Designing a nanobody against the UPF0235 protein OM076_24185

The target, from Solirubrobacterales: MTDVSVRLQPRARRDEVVGERAGAIVIRVTAPPVDGKANAALCALVARAAGVPPSRVSVVRGQTSRDKVVRVEGVDEELLKKALLSQSSN

The starting nanobody: QVQLAESGGGLVQPGGSLRLSCSASGGTSRINTMGWYRQAPGKQRELVASILLTVGDVTNYADSVKGRFTISRDNVEKRVYLEMNNLKPEDTAVYYCNAYKRLRDYWGQGTQVTVSS

In silico complex, binder last:
Amino acid sequence: MTDVSVRLQPRARRDEVVGERAGAIVIRVTAPPVDGKANAALCALVARAAGVPPSRVSVVRGQTSRDKVVRVEGVDEELLKKALLSQSSN
Amino acid sequence: QVQLAESGGGLVQPGGSLRLSCSASGGTSRINTMGWYRQAPGKQRELVASILLTVGDVTNYADSVKGRFTISRDNVEKRVYLEMNNLKPEDTAVYYCNAYKRLRDYWGQGTQVTVSS
Repeated sequence: MTDVSVRLQPRARRDEVVGERAGAIVIRVTAPPVDGKANAALCALVARAAGVPPSRVSVVRGQTSRDKVVRVEGVDEELLKKALLSQSSN
Repeated sequence: QVQLAESGGGLVQPGGSLRLSCSASGGTSRINTMGWYRQAPGKQRELVASILLTVGDVTNYADSVKGRFTISRDNVEKRVYLEMNNLKPEDTAVYYCNAYKRLRDYWGQGTQVTVSS
């Protein structure tokens, strides 16, 4: 299992992997931060970038905070970070 | 932008084998992941197998297909294969090729796989 630190920015104009800042990957999602929608959108984005089923991705810390820890099964940390950062628009 | 074409589906007996092929064309540079999803009647589309192209061709499989299915790719072109062995009736579904690039999914039109006695 691999944990990655994420700074989530909900209600964005588009989904976006912004970059890495202070050891966290900054991710924008269009979903609002209500009823777990932003967390679900984050998990879906991470699963797609890592090439794993959505059931292998969860928010394990910071459920109601912008600063979160996301857990991914079946992908190592360096590989996961590279996969996410390769999604950056530049 | 990215265009995907699948082939290799069909009807096969339980225990049989099929090989699916998918070619990607158009703007294929920087494709992060290619893979196969499937959707059976009344079920949600699910990941079957993926290959992460950005870092050494790392593969992942749904638990239900591990040991029976193998994803691989062409060394030169953006083409992926799904070798399916020991097929079961539960594998019956429409199989879709997928490419994931810059947070966007691209899908093929799907190919039917039917496993029936």

The site centers on two helical stretches of the target, one carrying L45, R48, A49 and A50, the other L79, K82, A83, S86 and Q87. Nearby strand and loop residues, including D15 to V17 and G51 to P53, complete it. All structures and binding effects here come from computed models, with nothing measured. Residues are numbered sequentially along each chain, without an antibody numbering scheme. Every swap is made in the binder, on the best design so far, called the reference.

1. With D105→Y in CDR3, the design and the reference are predicted to bind about equally. D105 forms a salt bridge with target R48, whereas tyrosine rests against that arginine, and binder N98 loses its hydrogen bond to it. The ring's packing may offset the lost polar contacts. The reference stays.

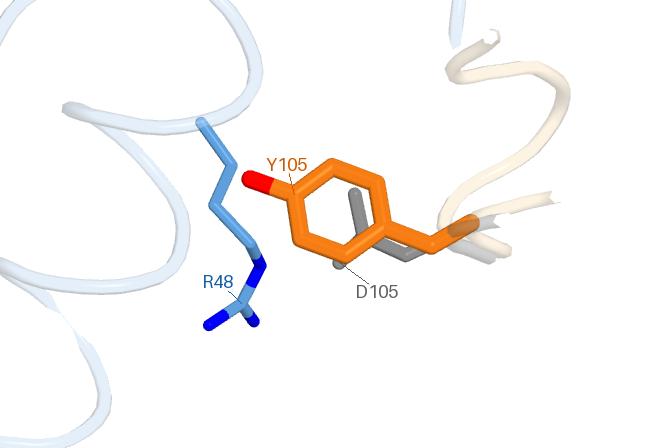
D105→Y beside target R48, with the old side chain gray, the new one orange and target residues blue. Only one of the repeated predictions is pictured each time, with dashes for its possible hydrogen bonds; the text goes by what most predictions agree on, which may be fewer bonds.

2. Predicted affinity for T33→Y in CDR1 goes down. Threonine only grazes target R48, A49 and G51, and the tyrosine design has no reliable pose. A large ring may not fit so near the helix.

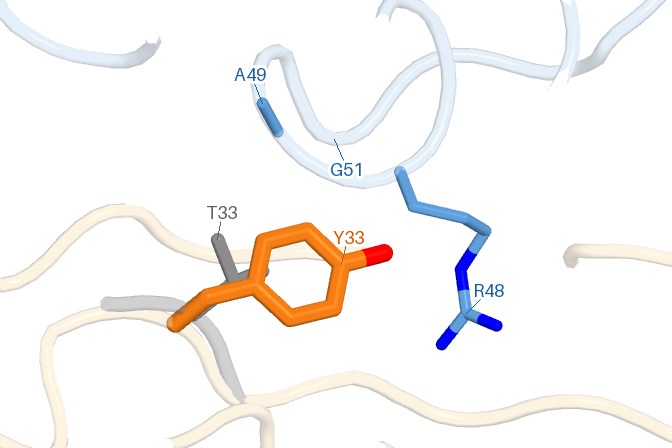
T33→Y laid onto the reference pose, with target R48, A49 and G51.

3. For R30→S in CDR1 with S50→Y in CDR2, modelled affinity is similar to the reference's. R30 has no stable target contact, and serine just brushes target S86. Y50, like S50, lies against target G51 and hydrogen-bonds to its backbone. Binder L47 loses its packing on target V52 and P53, and binder Y61 its backbone bond to target R56. Neither swap is kept.

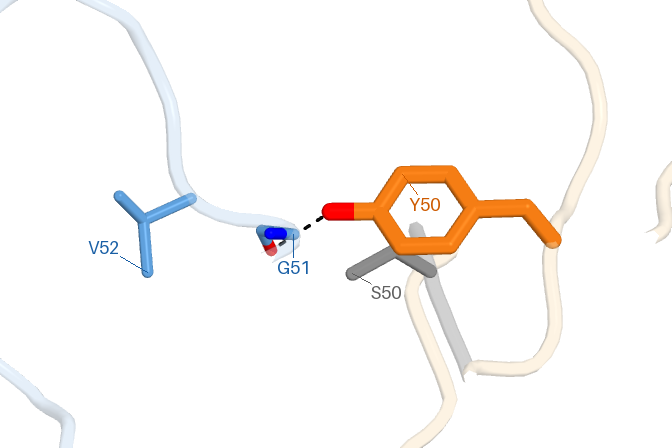
S50→Y with target G51 and V52.

4. Computationally, the binder carrying N32→M in CDR1 binds less well than the reference. Asparagine hydrogen-bonds to target S86, Q87 and the backbone of A49, while methionine yields no dependable pose. Its long, flexible side chain may suit this spot poorly.

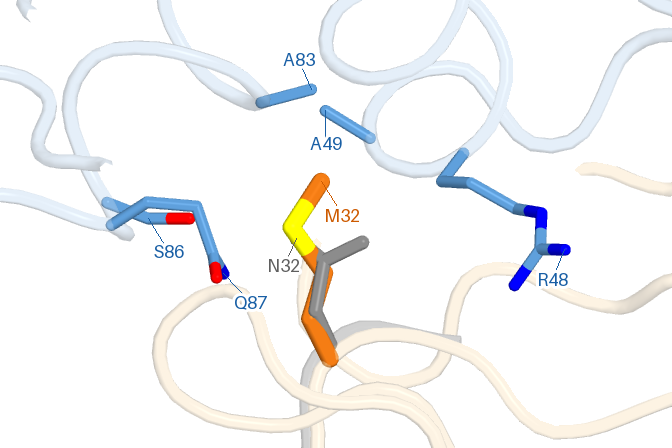
N32→M with target R48, A49, A83, S86 and Q87.

5. With K101→N in CDR3, the design is predicted to bind more weakly than the reference. Lysine scarcely reaches target Q87, yet the asparagine design cannot be placed with confidence. The contacts do not explain this.

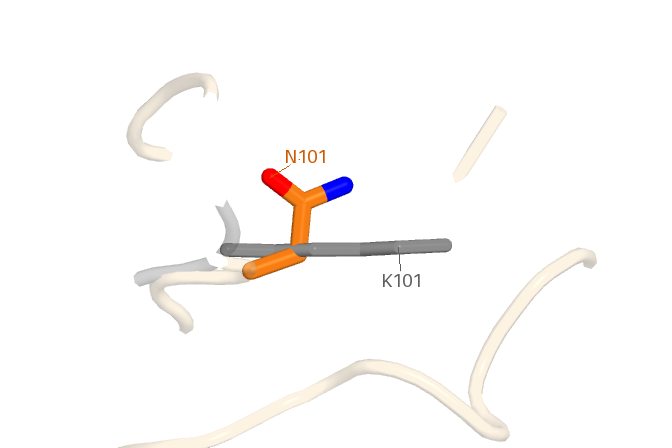
K101→N laid onto the reference pose, with no target residue near enough to draw.

6. Predicted affinity for R102→P in CDR3 falls. R102 lies against target S89 and hydrogen-bonds to target Q87 through its own backbone. Proline, whose pose is uncertain, lacks a backbone NH and restricts the loop's shape, either of which could disturb that arrangement.

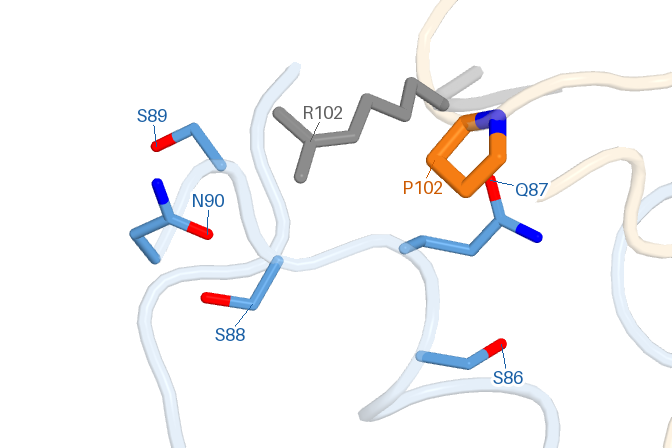
R102→P laid onto the reference pose, with target S86 through N90.

7. For R102→G, modelled affinity is lower than the reference's, and no reliable pose emerges. Glycine retains the backbone NH but has no side chain to rest on target S89. Together with the proline result, this suggests that arginine's side chain helps seat the loop.

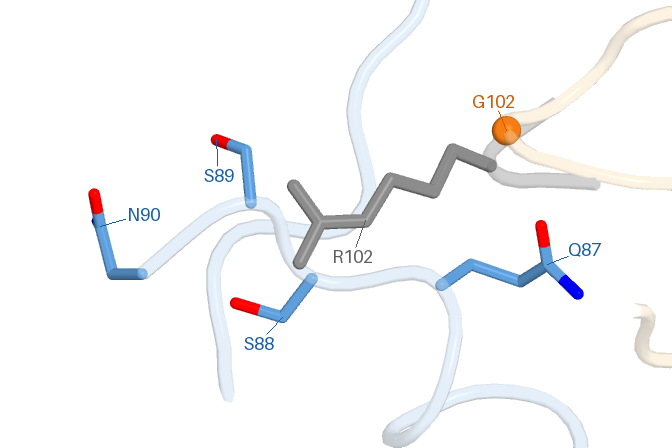
R102→G with target Q87, S88, S89 and N90.

8. Computationally, the binder carrying V58→Y in CDR2 and L103→N in CDR3 compares unfavorably with the reference. V58 only skims target L79. L103 nestles against target D15, E16, V17, L45 and Q87, with a backbone hydrogen bond to Q87. The new pose is unresolved. Polar asparagine may be a poor partner for V17 and L45, but this design cannot separate the two swaps.

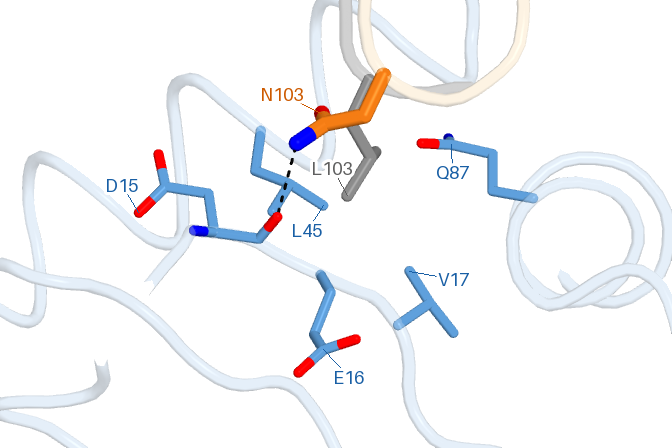
L103→N with target D15, E16, V17, L45 and Q87.

9. With Y100→R in CDR3, predicted binding is weaker than the reference's. Tyrosine lies against target R48 and A49, and the arginine design finds no dependable pose. Trading a flat ring for a positive charge beside R48 plausibly costs packing and adds repulsion.

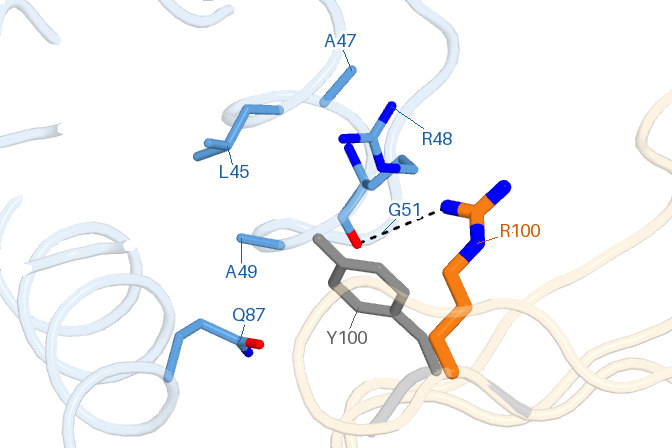
Y100→R with target L45, A47, R48, A49, G51 and Q87.

10. Predicted affinity for S50→L in CDR2 with N98→E in CDR3 drops. S50 hydrogen-bonds to the backbone of target G51, and N98 to target R48. Leucine lacks the hydroxyl that serine and tyrosine share, while glutamate might be expected to suit R48. With the pose uncertain, neither swap can be singled out.

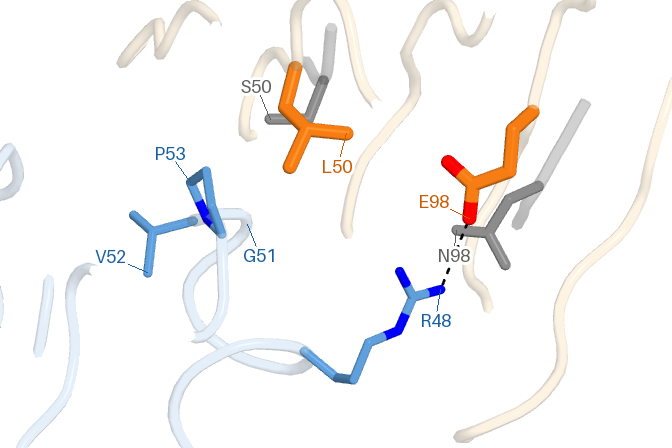
S50→L and N98→E with target R48, G51, V52 and P53.

11. For Y100→F, modelled affinity is higher than the reference's. Phenylalanine keeps the packing on target R48 and A49 and also meets Q87. Only a hydroxyl is removed, so the site seems to prefer a wholly nonpolar ring. This design becomes the reference.

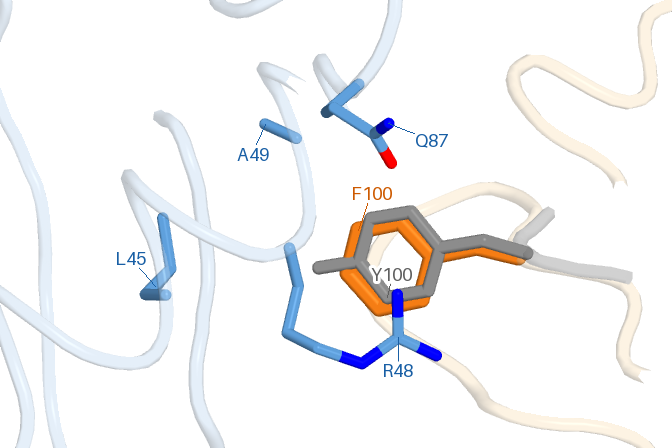
Y100→F with target L45, R48, A49 and Q87.

12. Computationally, the binder carrying L52→R in CDR2 binds far less well than the reference. Leucine rests on target A50, and arginine gives no trustworthy pose. The likely difficulty is burying a charge against a nonpolar patch.

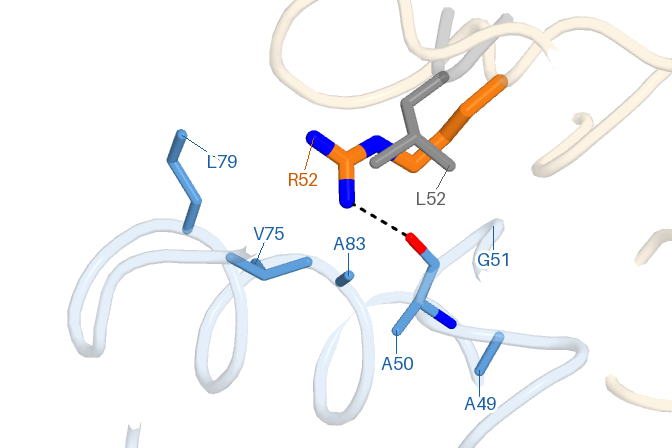
L52→R with target A49, A50, G51, V75, L79 and A83.

13. With N32→I, the design is predicted to bind far more tightly than the reference. Asparagine's hydrogen bonds to target S86 and Q87 give way to isoleucine packing against K82 and S86. Binder T33 now touches target A49 and hydrogen-bonds to its backbone, and binder T54 meets target L79, though binder V55 leaves K82. Since methionine fared worse, compact shape probably matters as well as nonpolar character. This is the new reference.

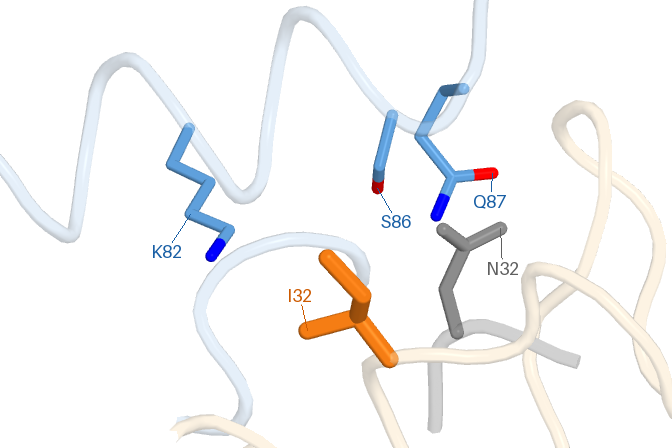
N32→I with target K82, S86 and Q87.

14. Predicted affinity for I32→P with V58→Y goes up. Proline sits against target S86 and Q87, rather than K82 and S86. Tyrosine keeps valine's contact with target L79 and adds a hydrogen bond to the backbone of target G74. Nearby, binder T54 trades packing on L79 for a hydrogen bond to S86, and binder V55 settles against L79 and K82. Binder T33 loses its packing on target A49, and binder Y61 its bond to target R56. Proline may stiffen CDR1 while tyrosine extends the interface, but neither can be credited alone. Both enter the reference.

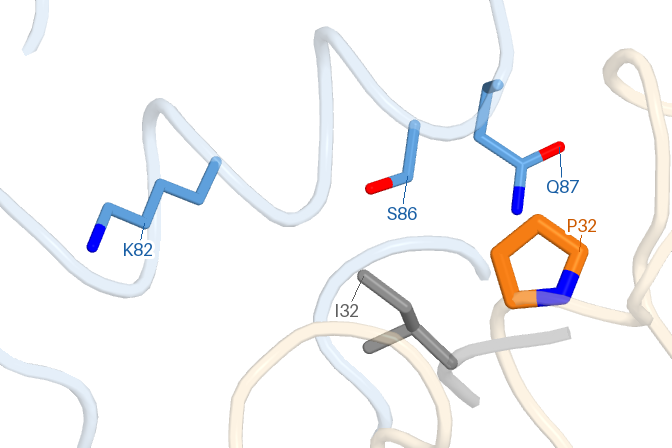
I32→P with target K82, S86 and Q87.

15. For L52→I with L103→W, modelled affinity is much lower than the reference's. Isoleucine keeps target A50 and adds A83, tryptophan retains leucine's contacts and adds target L84, and binder T54 gains packing on target S86. These contacts do not account for the drop, although a strained fit is possible.

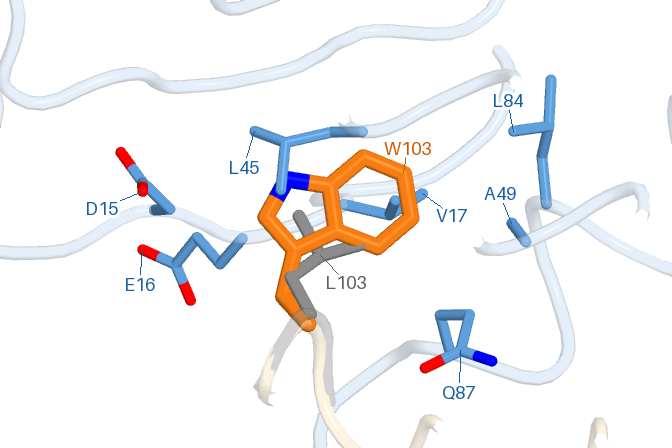
L103→W with target D15, E16, V17, L45, A49, L84 and Q87.

16. Computationally, the binder carrying T33→D and R102→F compares very unfavorably with the reference. T33 hydrogen-bonds to the backbone of target A49, and R102 to target Q87 and the backbone of S89. Neither replacement holds a stable contact. The pose shifts, with binder P32 leaving Q87 and binder L47 leaving target V52 and P53. Either swap could be what unseats the binder.

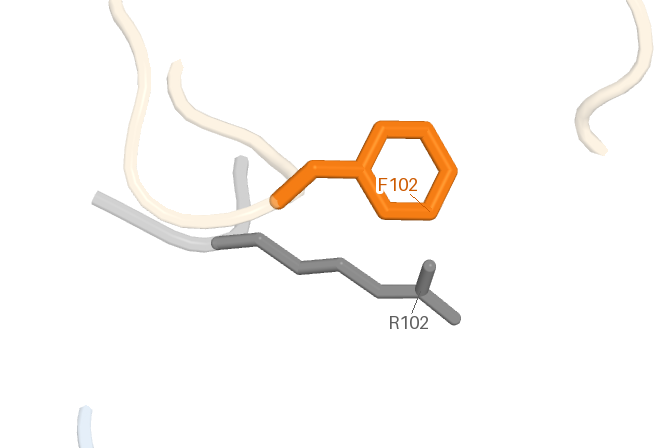
R102→F with the old binder laid onto the new pose and no target residue near enough to draw.

17. With Y58→G and L103→R, predicted binding is far weaker than the reference's. Glycine loses the bond to target G74 and hardly touches L79. Arginine hydrogen-bonds to target S89 and the backbone of D15, but abandons V17, L45 and Q87 and brings its charge close to target R14. Binder L52 gains target A83, while binder R102 stops packing on S89. Lost packing and repulsion probably outweigh the new bonds.

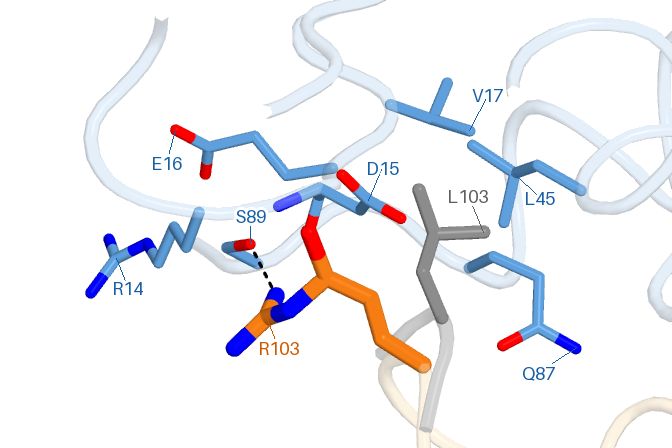
L103→R with target R14, D15, E16, V17, L45, Q87 and S89.

The best design overall is design 14, which carries N32→P, V58→Y and Y100→F and is predicted to bind far better than the start, with a confidently modelled interface: QVQLAESGGGLVQPGGSLRLSCSASGGTSRIPTMGWYRQAPGKQRELVASILLTVGDYTNYADSVKGRFTISRDNVEKRVYLEMNNLKPEDTAVYYCNAFKRLRDYWGQGTQVTVSS

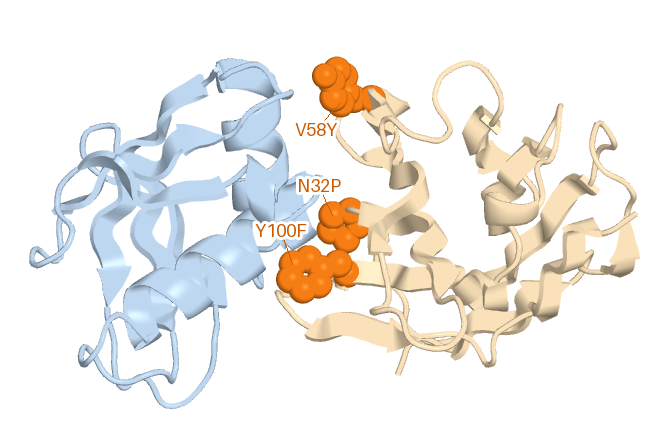
The final complex, with the target pale blue, the binder pale orange and the side chains that differ from the start as orange spheres.

For this target, the predictions favor well-fitted nonpolar side chains supported by hydrogen bonds to backbone. Binder position 100 does best with phenylalanine, against target L45, R48, A49 and Q87. Binder position 32 favors a compact residue near target S86: isoleucine, or proline when paired with Y58, which reaches target L79 and G74. Leucine remains the choice at binder position 52, on target A50, and at 103, against target V17 and L45, though most alternatives were tried only in pairs. Binder T33, S50 and R102 supply hydrogen bonds to target A49, G51, Q87 and S89, and binder D105 pairs with target R48, although tyrosine does about as well there.

The predictions argue against arginine at binder positions 52 and 100, and probably 103, as well as methionine at 32, tyrosine at 33, asparagine at 101 and the replacements tried for R102. They also caution against choosing a larger side chain simply because it touches more of the target.